Mutating a nanobody against phosphatase NudJ

The target is phosphatase NudJ from Gammaproteobacteria: MIATIAQDSPRWRPNATVAAVIADGDRFLLVEESDPSTGATVFNQPAGHLEPGEGLIAAVEREVLEETRWHCHVSNYLGVALYTGGNGVTYLRHTFVATALTHDPTKALDPSIIAVHWFSLDEIRHRSQQLRSPLVYKAIEQFIKGQWAPLSLVVDL

The starting nanobody, numbered sequentially along its chain: EVQLVESGGGLVQAGGSLGLSCSASGLIIRFLYMGWYRQAPGKQREFVARISYAGTTEYADTVKGRFTISRDNAKNTVYLQMNSLKPEDTAVYYCSSSLFLDDTYWGQGTLVTVSS

The predicted pose of the binder on its target:
Amino acid sequence: MIATIAQDSPRWRPNATVAAVIADGDRFLLVEESDPSTGATVFNQPAGHLEPGEGLIAAVEREVLEETRWHCHVSNYLGVALYTGGNGVTYLRHTFVATALTHDPTKALDPSIIAVHWFSLDEIRHRSQQLRSPLVYKAIEQFIKGQWAPLSLVVDL
Amino acid sequence: EVQLVESGGGLVQAGGSLGLSCSASGLIIRFLYMGWYRQAPGKQREFVARISYAGTTEYADTVKGRFTISRDNAKNTVYLQMNSLKPEDTAVYYCSSSLFLDDTYWGQGTLVTVSS
Repeated sequence: MIATIAQDSPRWRPNATVAAVIADGDRFLLVEESDPSTGATVFNQPAGHLEPGEGLIAAVEREVLEETRWHCHVSNYLGVALYTGGNGVTYLRHTFVATALTHDPTKALDPSIIAVHWFSLDEIRHRSQQLRSPLVYKAIEQFIKGQWAPLSLVVDL
Repeated sequence: EVQLVESGGGLVQAGGSLGLSCSASGLIIRFLYMGWYRQAPGKQREFVARISYAGTTEYADTVKGRFTISRDNAKNTVYLQMNSLKPEDTAVYYCSSSLFLDDTYWGQGTLVTVSS
């Protein structure tokens, strides 16, 4: 009995990720990136994996800076979305509302990032077949509907 | 919940003017196209005017030069100023907007009656 407890008991788990919806005027900040599973060029919000020991808001700020060179202020929680991609990986994505503050064009971009764009809703619609996942649309939809929750719902103990 | 609420309809004499407004809640219109449509009794709903997020306007030929669409993003409101009204402008006027894909939103409508 005790020897079997020392064996790995793998438990299925999703990938915890964070993302930011950042708007300026009538435009949204998106990244153009290479999809590692297909090699295709896709568009996404600034987003990435939660790292060990990292709080969710800090993770958002880090990903935005790494992927867009923008420092940002996170103001609201937009919610969590569950999505299983074509590669069979399930993502649990926490999305936040943030404001772009200062831009540092001298920082190196994450190597997977091809370009950073400020797109209108129409420009995003025209690129619908190149969005990384349905999560990109869903986040913008929730943002435009004003579904902005207070950050107090996000507890980092 | 998304709501579009029209106001400003009423009875007006031919040649007169009337201003309509549409107040939006549950949508941040700054990002969206906003439009006005109308439906006369026994007829299908028809396009009247549309305004883009950038302020570019489009009008049906039947109203060009007489109607003006405008928006106030700070008040989350769109307007239709109707001048030189004709009896054929009599209709229920609807405010509309589309979010992604198939989400089209309509108001309840406001009646405009133009007497000869």

Nothing here has been measured, and every structure and effect on binding is a prediction.

1. Assume Tyr33Lys is introduced into CDR1 of the starting nanobody. Is binding predicted to drop? Yes, steeply, so the starting design remains the template, the best design so far. Tyr33 hydrogen-bonds to the target's Asp122. Lysine might seem a natural partner for that acid, but the variant cannot be placed on the target with confidence. A flexible charged chain is probably a poor substitute for the rigid ring.

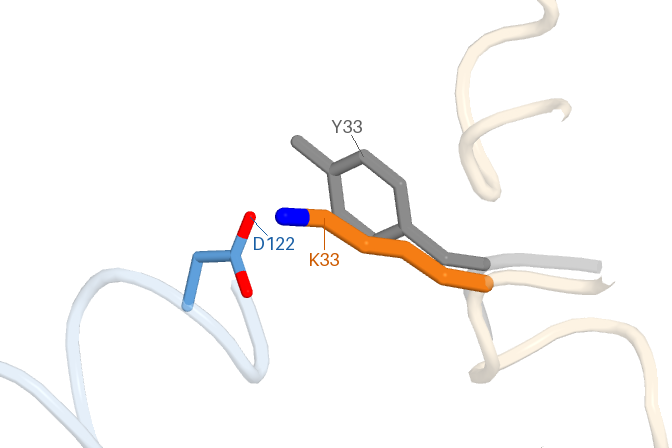
Tyr33Lys beside the target's Asp122, with the old side chain in gray, the new one in orange and target residues in blue. The close-ups each come from a single predicted structure, whose polar contacts are dashed; the text follows the consensus of the predictions, so the two can differ.

2. Can the Leu27Phe variant out-bind the template? No, it is predicted to fall short. Leu27, in CDR1, only grazes the target's Ile144 and Lys145, yet with phenylalanine there is no reliable model of the complex. Such light contacts do not explain the loss, though the larger ring may disturb the loop's shape.

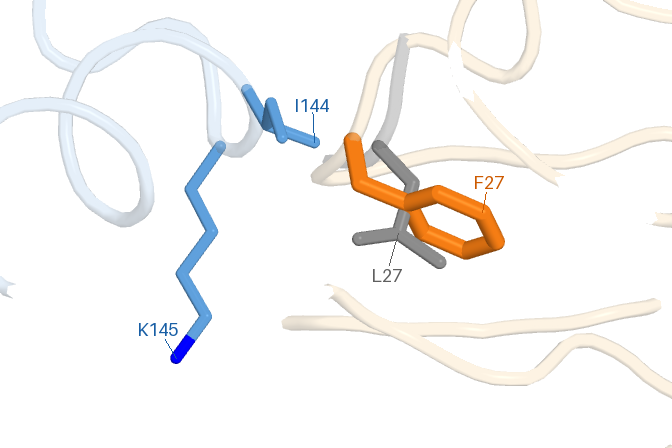
Leu27Phe with the target's Ile144 and Lys145.

3. Does Tyr105His help, hurt or make no difference? It hurts predicted binding. Tyr105, in CDR3, brushes the target's Lys145, and with histidine the nanobody's position becomes uncertain. The smaller, more polar ring apparently cannot stand in for tyrosine, although this faint contact does not show why.

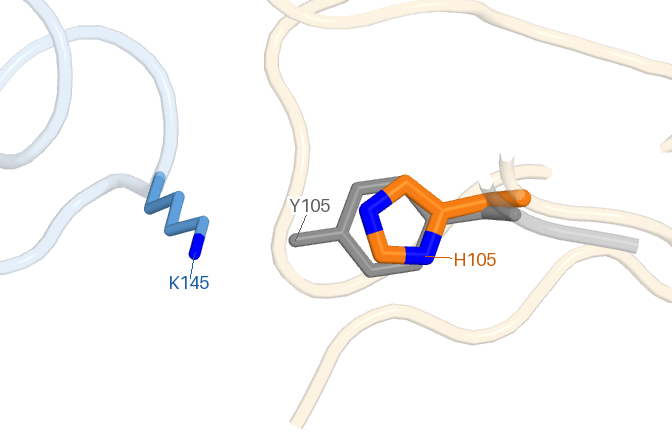
Tyr105His with the target's Lys145.

4. Suppose Phe31Trp is introduced. Is binding predicted to weaken? Yes, greatly. Phe31, in CDR1, nestles against the target's Ala23, Asp26, Phe28, Phe143 and Ile144, a mostly hydrophobic pocket where strand, loop and helix meet. With tryptophan, no trustworthy binding arrangement emerges. The pocket probably fits a phenyl ring too closely to accept the larger indole.

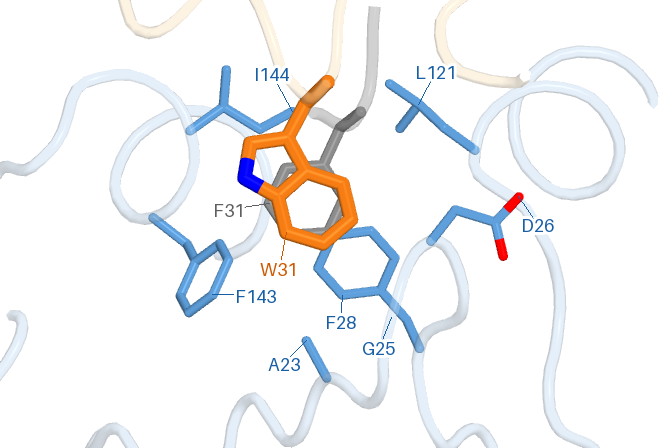
Tryptophan in place of Phe31, among the target's Ala23, Asp26, Phe28, Phe143 and Ile144.

5. Can Tyr105Trp bind better than the template? No, its predicted binding is weaker. The light touch of Tyr105 on the target's Lys145 gives way to an uncertain complex, as it does with histidine. Since both a smaller and a larger ring lose ground, aromatic character alone seems insufficient, and tyrosine's shape or hydroxyl may matter.

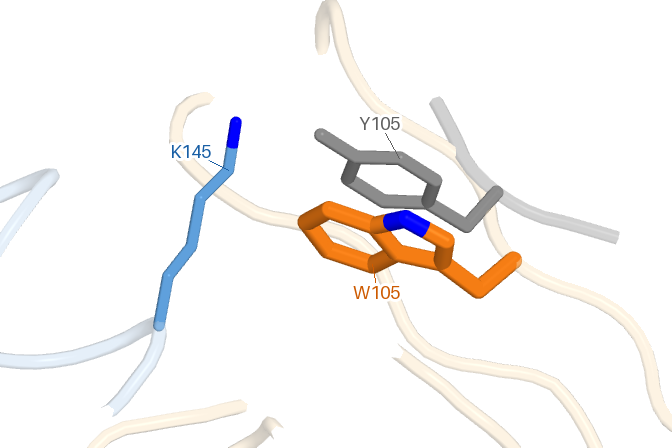
Tyr105Trp next to the target's Lys145.

6. How does Ile28Tyr rate: helpful, harmful or neutral? It is predicted to be very harmful. Ile28, in CDR1, rests against the target's Ile144 and Trp148 and forms a backbone-to-backbone hydrogen bond with Ile144. The tyrosine variant cannot be positioned reliably. A backbone bond needs the chains to lie close together, and a long ring plausibly holds them apart.

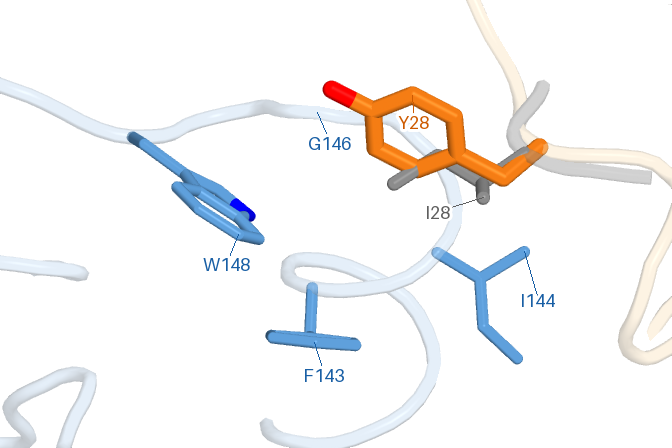
Ile28Tyr with the target's Phe143, Ile144, Gly146 and Trp148.

7. Assume Phe100Ser is made in CDR3. Is binding predicted to drop? No, it is predicted to rise, and this variant becomes the template. Phe100 lies against the target's Leu121, Arg125, Tyr137, Ile140 and Glu141, whereas Ser100 makes a backbone hydrogen bond to Arg125.

Nearby, the nanobody's Leu99 gains a backbone hydrogen bond to the target's Tyr137, and its Leu101 settles against Arg125 and Ser128. Its Asp103 also no longer sits near the like-charged Glu141. Removing the ring seems to let the whole loop seat better, so a side chain with many contacts is not always an asset.

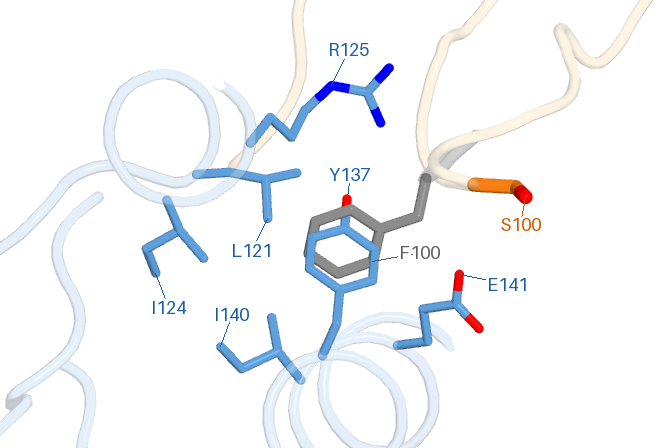
Phe100Ser among the target's Leu121, Arg125, Tyr137, Ile140 and Glu141.

8. Can the Leu99Gly variant out-bind this new template? No, it is predicted to fall far short. Leu99, in CDR3, presses against the target's Glu141, Ile144 and Lys145 while its backbone hydrogen-bonds to Arg125 and Tyr137. Glycine keeps no stable contact.

The nanobody's Ser100 now meets Leu121, and its Leu101 trades Arg125 and Ser128 for Ile144. Its Tyr33 loses contact with Asp122, and its Asp103 is again close to Glu141. The leucine side chain probably anchors the loop and thereby positions its backbone.

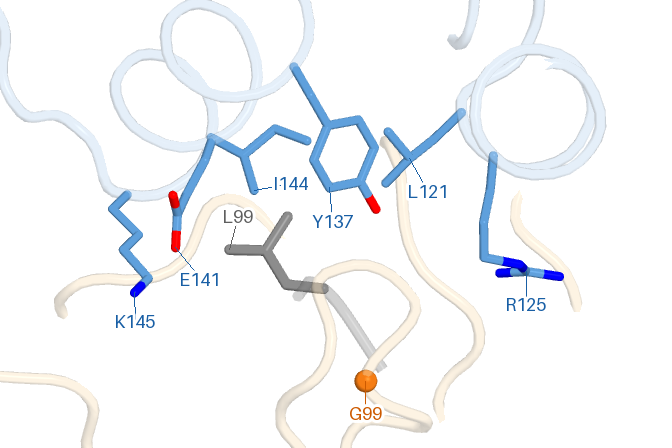
Leu99Gly with the target's Arg125, Tyr137, Glu141, Ile144 and Lys145.

9. Is Ala54Glu a help, a hindrance or neutral? It is about neutral for predicted binding, and the template is unchanged. Ala54, in CDR2, makes only glancing contact with the target's Asp26. Glutamate forms a salt bridge with the target's Arg27 but also brings its negative charge close to Asp26. Attraction and repulsion may roughly cancel.

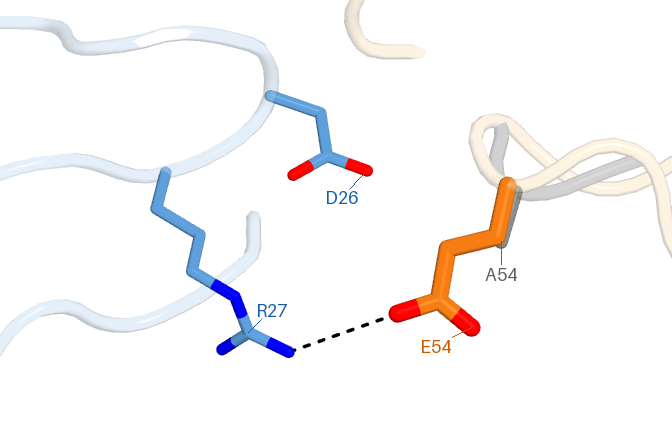
Ala54Glu beside the target's Asp26 and Arg27.

10. Suppose Ser98Glu is introduced into CDR3. Is binding predicted to fall? No, it is predicted to improve, and the mutation joins Phe100Ser in the template. Ser98 hardly reaches the target's Arg125, while the longer, negatively charged glutamate forms a salt bridge with it. Unlike the bridge in step 9, this one comes with no evident like-charge contact, which may be why it pays off.

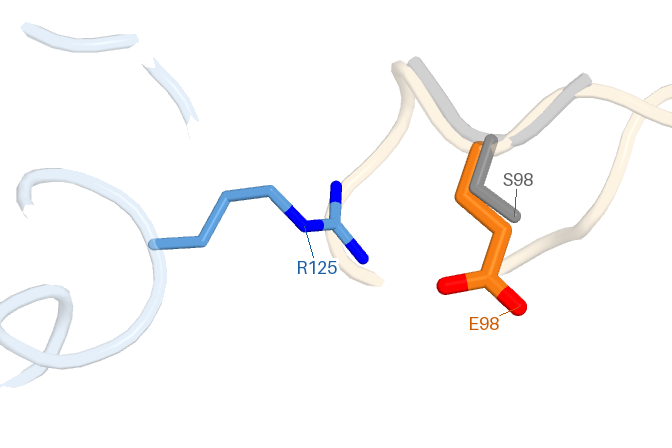
Ser98Glu with the target's Arg125.

11. Can Tyr105Gly outdo the template? No, its predicted binding is much weaker. In the current template, Tyr105 hydrogen-bonds to the target's Lys145. Glycine has no side chain to make that bond, and the modelled complex becomes unreliable. With histidine and tryptophan also losing, tyrosine appears to suit this position specifically, perhaps by supporting CDR3 as well as by reaching the lysine.

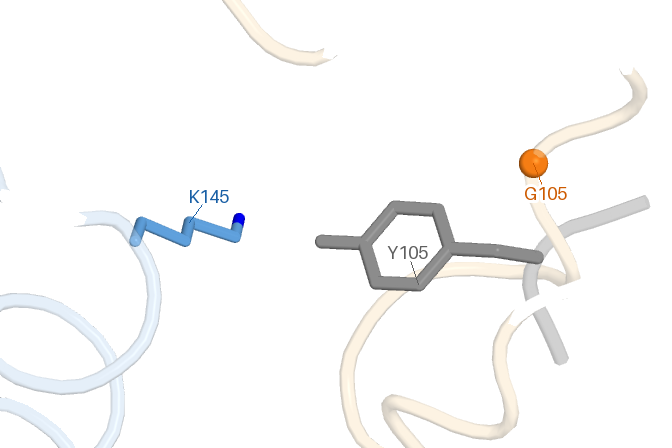
Tyr105Gly near the target's Lys145.

12. Does Tyr53Ser help, hurt or leave things level? It helps predicted binding greatly and is carried into the template. Tyr53, in CDR2, lies against the target's Asp26, Ser120 and Asp122 and hydrogen-bonds to Ser120. Serine gives up Ser120 and Asp122 but stays against Asp26 and now hydrogen-bonds to it. This acidic, polar patch seems to suit a short hydroxyl side chain better than a bulky ring.

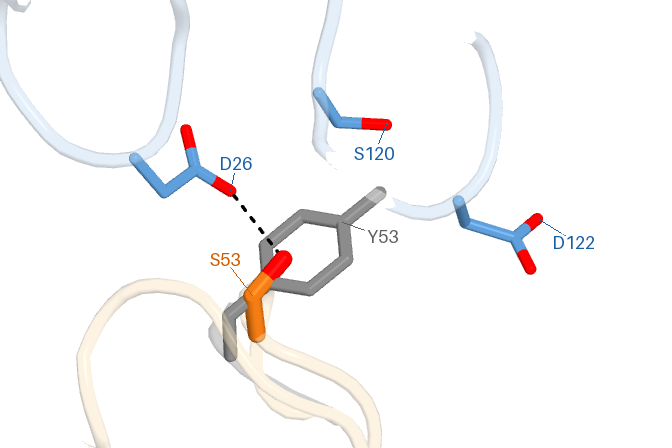
Tyr53Ser with the target's Asp26, Ser120 and Asp122.

13. Assume Leu32Gly is made in CDR1. Is binding predicted to drop? Yes, sharply. Leu32 leans on the target's Ile144, and glycine makes no lasting contact. The nanobody's Tyr33 also leaves Asp122, its Leu99 loses the backbone bond to Tyr137, and its Glu98 holds Arg125 by a backbone hydrogen bond instead of the salt bridge. These wider changes suggest that Leu32 braces both CDR1 and CDR3.

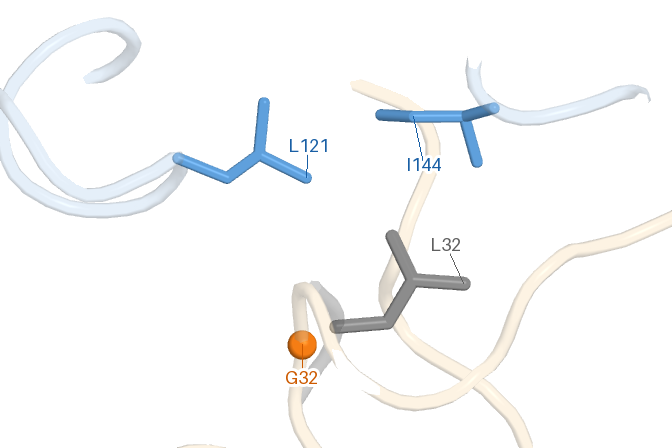
Leu32Gly with the target's Leu121 and Ile144.

14. Can the Phe31Met variant out-bind the template? No, it is predicted to fall well short. Methionine keeps Phe31's contacts with the target's Phe28, Phe143 and Ile144 but loses Ala23 and Asp26. Although hydrophobic, its slim, flexible chain probably cannot fill the pocket as a flat ring does.

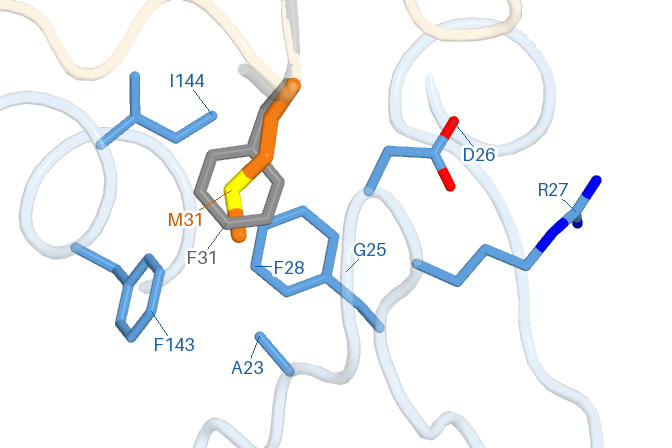
Phe31Met among the target's Ala23, Asp26, Phe28, Phe143 and Ile144.

15. How does Phe31Thr rate: helpful, harmful or neutral? It is highly harmful to predicted binding. Threonine touches only the target's Asp26 and Phe28, giving up Phe31's contacts with Ala23, Phe143 and Ile144. With larger, more flexible and smaller replacements all faring badly, the pocket appears matched to the size and shape of phenylalanine.

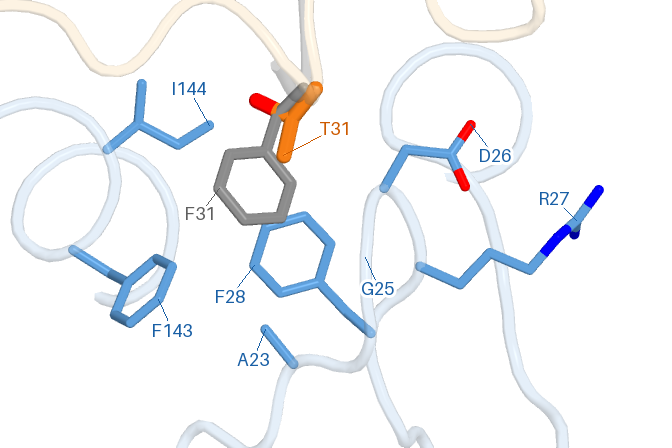
Phe31Thr with the target's Ala23, Asp26, Phe28, Phe143 and Ile144.

The best design overall is the template from step 12, Tyr53Ser + Ser98Glu + Phe100Ser. It is predicted to bind far better than the starting nanobody, and its interface is modelled with confidence.

Its sequence is: EVQLVESGGGLVQAGGSLGLSCSASGLIIRFLYMGWYRQAPGKQREFVARISSAGTTEYADTVKGRFTISRDNAKNTVYLQMNSLKPEDTAVYYCSSELSLDDTYWGQGTLVTVSS

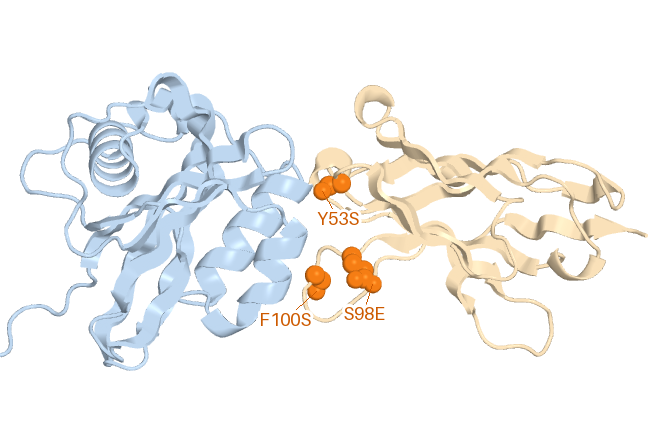
The whole final complex, with the target in pale blue, the nanobody in pale orange and the side chains that differ from the start as orange spheres.

Against NudJ, the predictions favor a closely fitted hydrophobic core. The nanobody's Phe31 fills the pocket beside the target's Phe28 and Phe143, while its Ile28, Leu32 and Leu99 gather around the target's Ile144. They also favor keeping the nanobody's Leu27, its Tyr33 against Asp122 and its Tyr105 within hydrogen-bonding reach of Lys145.

Around that core, the predictions favor a small hydroxyl side chain at nanobody position 53 for the target's Asp26, and an acid at 98 for Arg125. Serine at 100 is preferred, apparently because it lets the CDR3 backbone engage Arg125 and Tyr137.

They argue against bulky rings at nanobody positions 27, 28, 53 and 100, lysine at 33, glycine at 32 or 99, and any of the replacements tried at 31 and 105. An acid at 54 brings no predicted gain, probably because its salt bridge comes with a like charge next door.